# Substitutions in a nanobody against a Chryseobacterium sorting-domain protein

A lysine on one of the target's strands stood out at the modelled binding site, offering both a long hydrocarbon stem and a charged tip beside a valine and two tyrosines. The target was a T9SS type A sorting domain-containing protein from an uncultured Chryseobacterium sp., possibly a single domain of it, and the binder was a 113-residue nanobody. All structures and binding outcomes were computed, and none was measured.

Target sequence: MRRTILATNDVKADADNWVIYPNPSSAGEKLYIKTKNSRNLTVTVSDMSGRVIEKPSLSEEGNGTLRINHHLEKGVYMLQVSDGKESKSSKLIIK

Starting nanobody: QVQLQESGGGLVQAGGSLRLSCAASGNTDSILAMGWYRQAPGKEREFVAAIFWDDDTYYADSVKGRFTISRDNAKNTVYLQMNSLKPEDTAVYYCASGNPEYWGQGTQVTVSS

Structure prediction before any mutation:
Amino acid sequence: MRRTILATNDVKADADNWVIYPNPSSAGEKLYIKTKNSRNLTVTVSDMSGRVIEKPSLSEEGNGTLRINHHLEKGVYMLQVSDGKESKSSKLIIK
Amino acid sequence: QVQLQESGGGLVQAGGSLRLSCAASGNTDSILAMGWYRQAPGKEREFVAAIFWDDDTYYADSVKGRFTISRDNAKNTVYLQMNSLKPEDTAVYYCASGNPEYWGQGTQVTVSS
Repeated sequence: MRRTILATNDVKADADNWVIYPNPSSAGEKLYIKTKNSRNLTVTVSDMSGRVIEKPSLSEEGNGTLRINHHLEKGVYMLQVSDGKESKSSKLIIK
Repeated sequence: QVQLQESGGGLVQAGGSLRLSCAASGNTDSILAMGWYRQAPGKEREFVAAIFWDDDTYYADSVKGRFTISRDNAKNTVYLQMNSLKPEDTAVYYCASGNPEYWGQGTQVTVSS
């Protein structure tokens, strides 16, 4: 882990290796991760209070695309993607 | 910081075509995806199309076969070719980056019957 001396957020900045789309997503719309070369990705979905809601399975769709098999209702969530080495969280909006 | 600037919006008759452009500037080297969203009056913003670092593409069902997203990496510019336009395509179209997330100011597209 590399630390930036001048920053108050001292976690190692991830090289972003994946994109979650669409976001915002409509209810009933499929949700995907497009990834460069990562293996063993896991997804954890939390509400805005930090409570874990779901750990959806991922289905391979080819060409670096994984479908997130979620059952989320409308709302705003935090979605954490991890490759076992590093993780990144982003806001997910289901409309 | 990344700045996204849309252009190419306007008024067009149903059945017509427009090409939107989105120029990216600033620290663009870590952007993994570029795309388009749109928002009609009184509706929530909806996804339209995306293009990824490997030129793979993804389209909303409502525009598939009519819209084409493409990229010119030498110009750091993404295009949305919109053909066979319908009145329901009327909206403000926003360019966005997918990771990291940046948004343009939007360009109005109005399709009259």

Residues were numbered sequentially along each chain, without an antibody numbering scheme. In the starting model, the binder's CDR2 loop gathered around target Lys34, with Phe52 and Trp53 lying against it and Asp54 and Asp56 forming salt bridges to it. Each trial made one substitution in the reference, the best design up to that point.

## 1. Phenylalanine in place of Trp53

With phenylalanine in place of the binder's Trp53, the variant was expected to fall far short of the reference in binding. The tryptophan had rested against target Lys34, Thr35 and Lys36, whereas the variant could not be placed reliably on the target. A single ring may have been too small to cover this stretch.

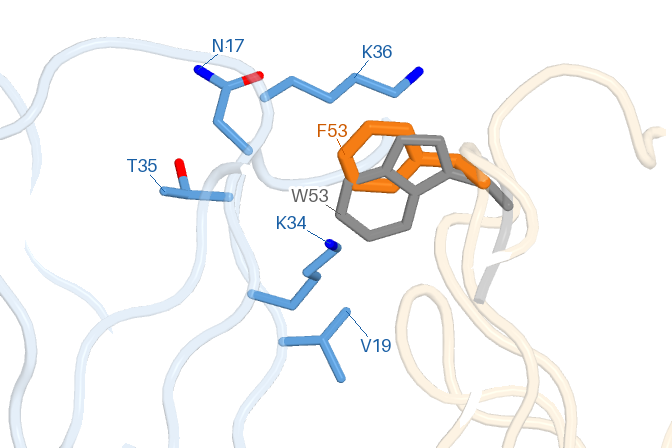
Phenylalanine (orange) in place of binder Trp53 (gray), with target residues including Lys34, Thr35 and Lys36 in blue. Only one of the repeated predictions is pictured each time, with dashes for its possible hydrogen bonds; the discussion ignores those that don't recur across predictions.

## 2. Tyrosine in place of Phe52

Tyrosine in place of Phe52 in CDR2 likely made the nanobody a much looser binder. The phenylalanine had contacted target Tyr21 and Lys34, and the variant's position on the target was uncertain. Since tyrosine adds only a hydroxyl, the site may have had little tolerance for extra length or polarity.

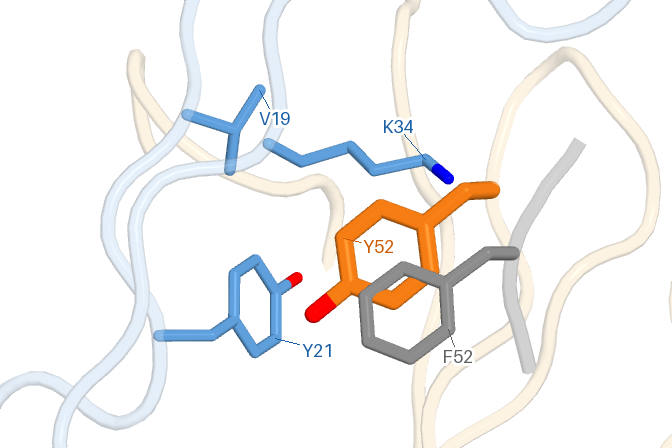
Tyrosine in place of binder Phe52, with target Val19, Tyr21 and Lys34.

## 3. Leucine in place of Phe52

Predicted affinity was sharply reduced with leucine in place of the binder's Phe52. No dependable model of the complex emerged. Leucine is nonpolar but lacks a flat ring, suggesting that hydrophobicity alone was not enough beside target Tyr21 and Lys34.

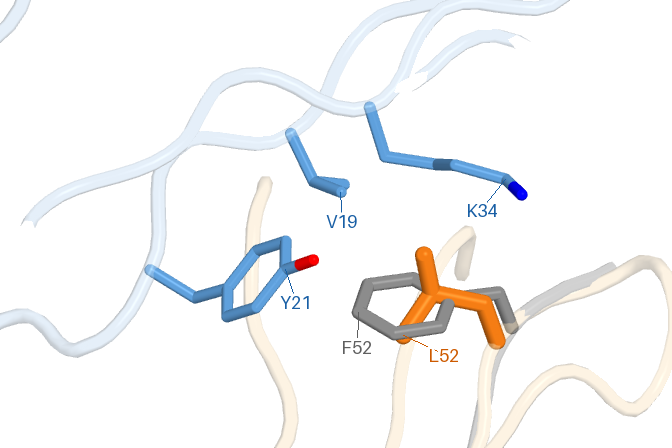
Leucine in place of binder Phe52, with target Val19, Tyr21 and Lys34.

## 4. Leucine in place of Gly98

Leucine in place of Gly98 in CDR3 gave a large predicted gain and was carried forward. Glycine had only grazed target Val19, while leucine settled against it, plausibly burying more nonpolar surface.

The binder also shifted. Its Ala24 met target Ile5, its Gly26 backbone hydrogen-bonded to target Arg3, and its Thr28 hydrogen-bonded to the backbone of target Thr4, while its Leu32 left target Asp16. The gain may therefore have extended beyond the leucine's own contact.

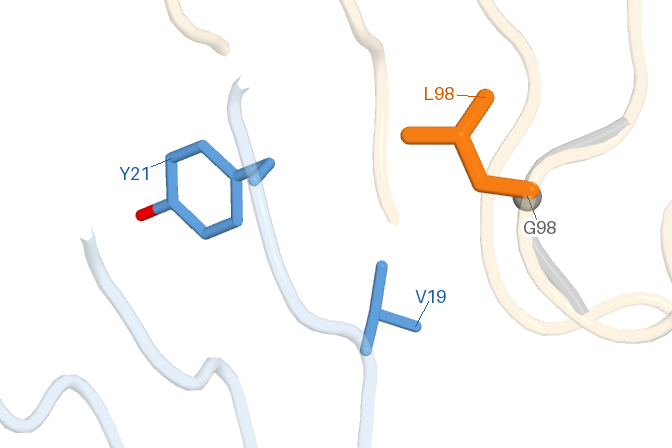
Leucine in place of binder Gly98, with target Val19 and Tyr21 and the earlier binder superimposed on the new pose.

## 5. Asparagine in place of Asp29

By prediction, asparagine in place of Asp29 in CDR1 made essentially no difference to binding, and the reference was retained. The aspartate had brushed target Arg3, Thr4, Leu6 and Ala7. The asparagine formed a backbone-to-backbone hydrogen bond with Ala7, a contact that did not use its side chain, so charge at this position appeared to matter little.

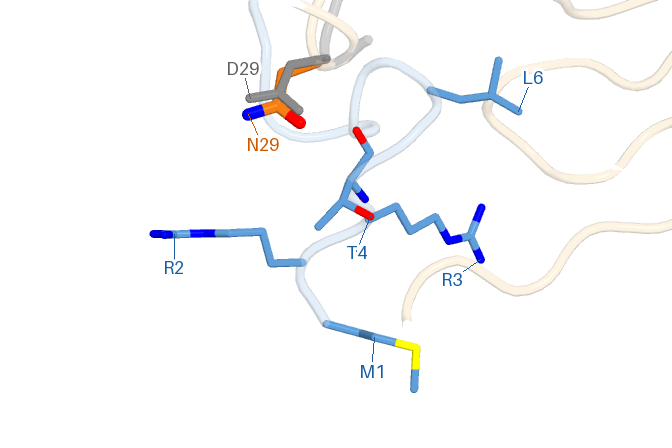
Asparagine in place of binder Asp29, with target Met1, Arg2, Arg3, Thr4 and Leu6.

## 6. Leucine in place of Phe52, with Leu98 present

Given leucine in place of Phe52, the nanobody carrying Leu98 was expected to bind far less well than the reference. The phenylalanine now contacted target Val19 as well as Tyr21 and Lys34, and the variant again had no reliable placement. Leu98 evidently did not compensate for the missing ring.

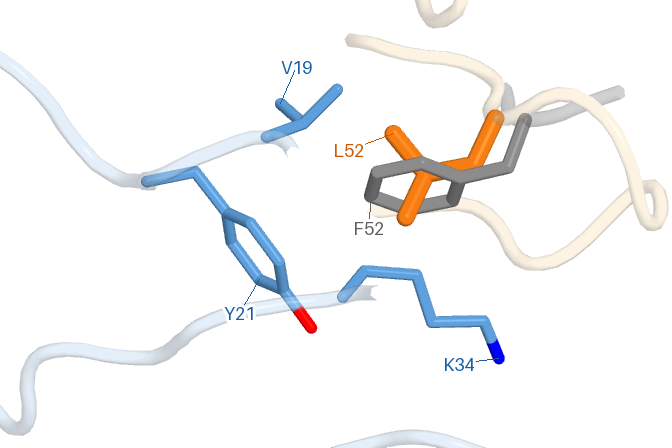
Leucine in place of binder Phe52, with target Val19, Tyr21 and Lys34.

## 7. Phenylalanine in place of Thr28

Phenylalanine in place of Thr28 in CDR1 likely made the binder neither tighter nor looser, and it was not kept. A hydrogen bond to the backbone of target Thr4 gave way to ring contacts with target Arg3, Thr4 and Ile5.

Binder Ile51 and Arg71 gained contacts with target Leu6, but Arg71 and binder Val78 left target Ile5, and binder Ile31 lost its backbone hydrogen bond with target Ala7. These exchanges along the target's N-terminal segment seemed to cancel.

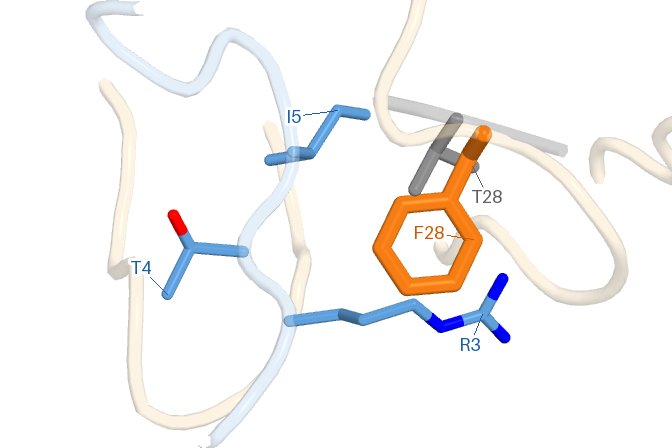
Phenylalanine in place of binder Thr28, with target Arg3, Thr4 and Ile5.

## 8. Valine in place of Phe52

Modelled affinity fell steeply with valine in place of the binder's Phe52, and the bound arrangement was left in doubt. The short, branched side chain probably could not span target Val19, Tyr21 and Lys34 as the ring had.

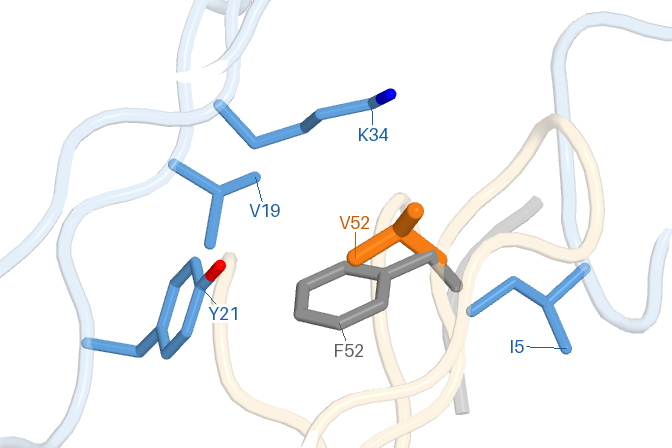
Valine in place of binder Phe52, with target Ile5, Val19, Tyr21 and Lys34.

## 9. Glutamine in place of Pro100

Glutamine in place of Pro100 in CDR3 was a predicted gain and entered the reference. Proline had made no consistent target contact, whereas glutamine hydrogen-bonded to the backbone of target Asn23. Binder Leu98 also reached target Tyr21, although binder Asn99 lost a hydrogen bond to the backbone of target Trp18. The benefit could have come from the new bond, from relieving proline's constraint on the loop, or from both.

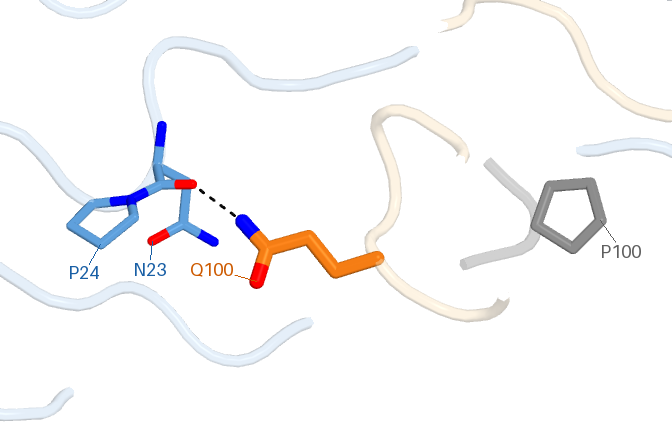
Glutamine in place of binder Pro100, with target Asn23 and Pro24 and the earlier binder superimposed on the new pose.

## 10. Leucine in place of Gln100

Leucine in place of the binder's Gln100 was predicted to weaken binding, so glutamine stayed. The leucine had no lasting target contact, and the hydrogen bond from position 100 to the backbone of target Asn23 disappeared. Binder Tyr37 bonded to that backbone instead, apparently without making up the loss. With both proline and leucine ranking below glutamine, its polar amide seemed to be what suited the position.

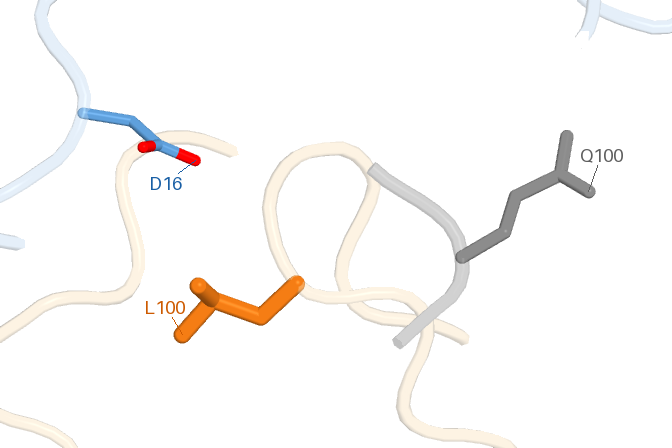
Leucine in place of binder Gln100, with target Asp16 and the earlier binder superimposed on the new pose.

## 11. Arginine in place of Tyr58

With arginine in place of Tyr58 in CDR2, the variant was expected to fall short of the reference. Tyrosine had lain against target Tyr21, Pro22 and Tyr32, of which arginine kept only Tyr21. Binder Asp54 also lost its hydrogen bond to target Asn63, and binder Leu98 lost contact with target Val19. A flexible, charged chain probably fitted this ring-lined patch less well than an aromatic one.

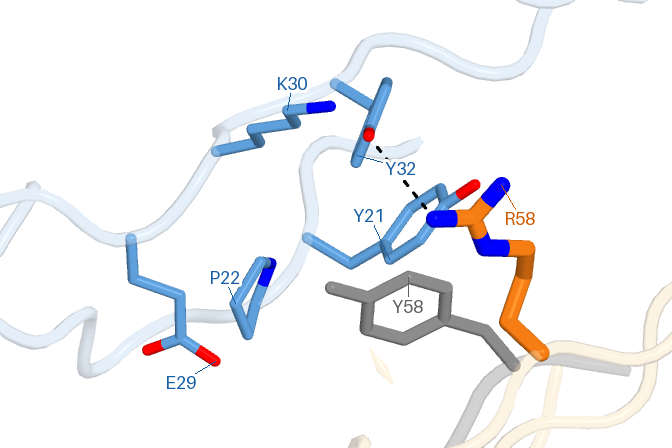
Arginine in place of binder Tyr58, with target Tyr21, Pro22, Glu29, Lys30 and Tyr32.

## 12. Lysine in place of Phe52

Lysine in place of Phe52 likely loosened the nanobody's hold on the target greatly. The variant could not be docked with confidence. It lacked the ring that had met target Val19, Tyr21 and Lys34, and a positive charge so near Lys34 may have added a further penalty.

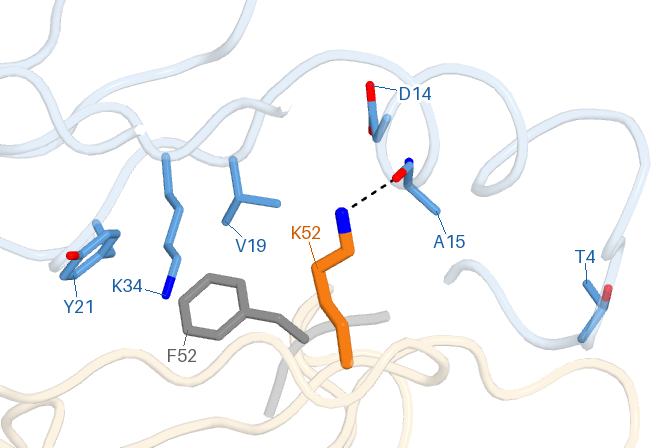
Lysine in place of binder Phe52, with target residues including Val19, Tyr21 and Lys34.

## 13. Glutamate in place of Tyr58

Computed affinity was greatly reduced with glutamate in place of the binder's Tyr58. Like arginine, glutamate retained only target Tyr21, and the same contacts of binder Asp54 and Leu98 were lost. Binder Leu32 also left target Trp18, while binder Asp29 gained a salt bridge with target Arg3. Since both charges fared poorly, loss of the ring was the likely common cause, perhaps worsened here by target Glu29 nearby.

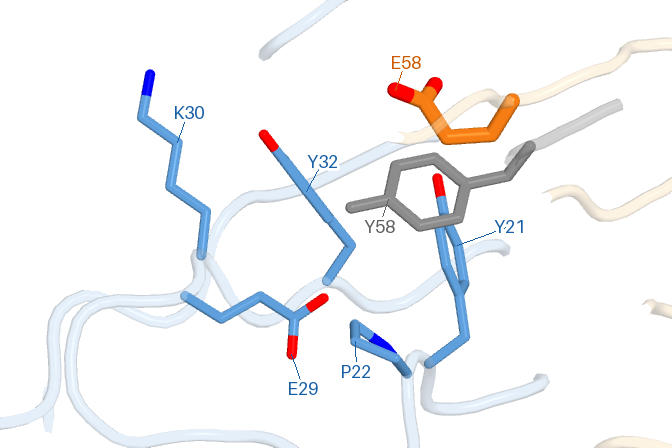
Glutamate in place of binder Tyr58, with target Tyr21, Pro22, Glu29, Lys30 and Tyr32.

## 14. Aspartate in place of Leu32

Aspartate in place of Leu32 in CDR1 yielded a predicted gain and was carried forward. In the reference, leucine had lain along target Asp16, Asn17, Trp18 and Val19. Aspartate instead formed a salt bridge with target Lys36.

The binder moved, bringing its Trp53 onto target Val19 and its Asn99 onto target Asp16. Binder Ile31, Met34 and Val78 lost their contacts with target Ala7, Leu6 and Ile5, respectively. The charge pair and the new seating apparently outweighed those losses.

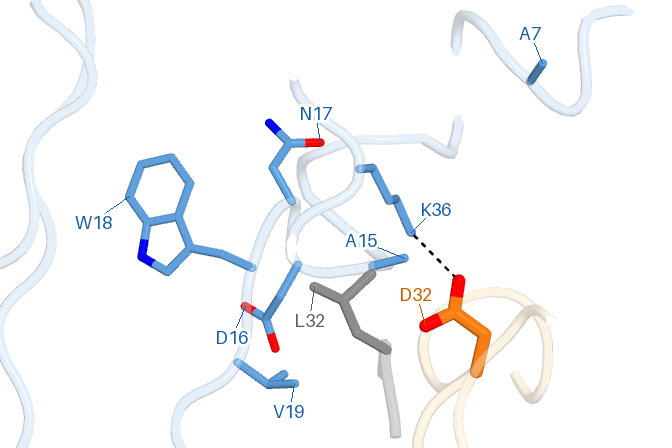
Aspartate in place of binder Leu32, with target residues including Asp16, Asn17, Trp18, Val19 and Lys36.

## 15. Asparagine in place of Phe52

According to the prediction, asparagine in place of the binder's Phe52 made binding much weaker. No trustworthy bound structure was obtained. A small polar amide was presumably a poor replacement for the ring's contacts with target Val19, Tyr21 and Lys34.

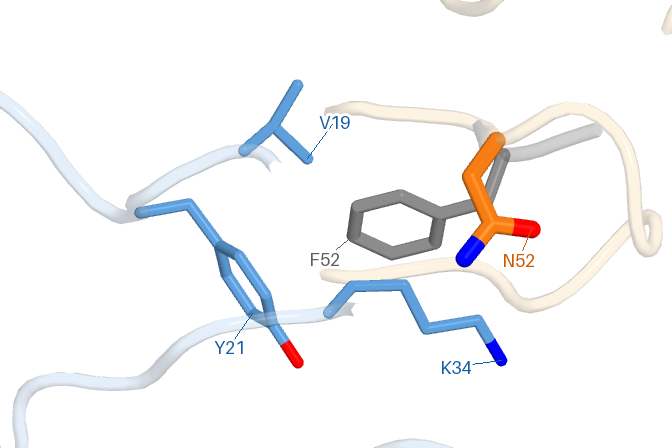
Asparagine in place of binder Phe52, with target Val19, Tyr21 and Lys34 and the variant superimposed on the earlier design's pose.

## 16. Arginine in place of Asp32

Given arginine in place of the binder's Asp32, the variant was expected to bind less well than the reference and was not kept. Arginine formed a salt bridge with target Asp10, but it gave up the one with target Lys36 and placed a like charge near that lysine.

The binder shifted, and its Trp53 left target Val19. New contacts from binder Asn27 and Asp29 to target Arg3, and from binder Thr28 to target Ile5, did not appear to compensate. The charge reversal supported the inference that pairing with Lys36 was useful.

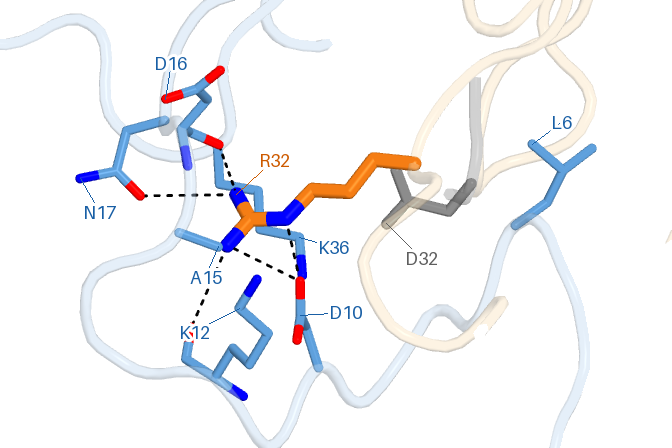
Arginine in place of binder Asp32, with target residues including Asp10, Asp16 and Lys36.

## The resulting design

The best design came from trial 14 and carried Asp32, Leu98 and Gln100. Its interface was modelled with confidence, and it was predicted to bind far better than the starting nanobody.

Final sequence: QVQLQESGGGLVQAGGSLRLSCAASGNTDSIDAMGWYRQAPGKEREFVAAIFWDDDTYYADSVKGRFTISRDNAKNTVYLQMNSLKPEDTAVYYCASLNQEYWGQGTQVTVSS

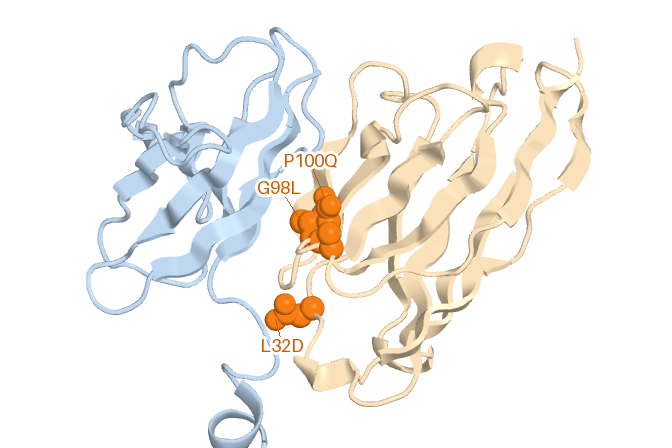
The final complex, with the target in pale blue, the binder in pale orange and the side chains that differ from the start as orange spheres.

## What the predictions favored

The predictions favored an aromatic CDR2: Phe52 against target Val19, Tyr21 and Lys34, Trp53 against Val19 and Lys34 through Lys36, and Tyr58 against Tyr21, Pro22 and Tyr32. Around these rings, they favored acidic binder residues facing the target's lysines. Asp32 paired with Lys36, while Asp54 and Asp56 paired with Lys34 and hydrogen-bonded to target Asn63, although neither of those two was varied. In CDR3, they favored nonpolar leucine at position 98 against target Val19, and polar glutamine at position 100 reaching the backbone of target Asn23.

They disfavored every replacement tried for the binder's Phe52, even tyrosine, as well as a smaller ring at 53, either charge at 58, arginine at 32, and proline or leucine at 100. Rearranging contacts with the target's N-terminal segment through binder positions 28 and 29 brought no predicted advantage.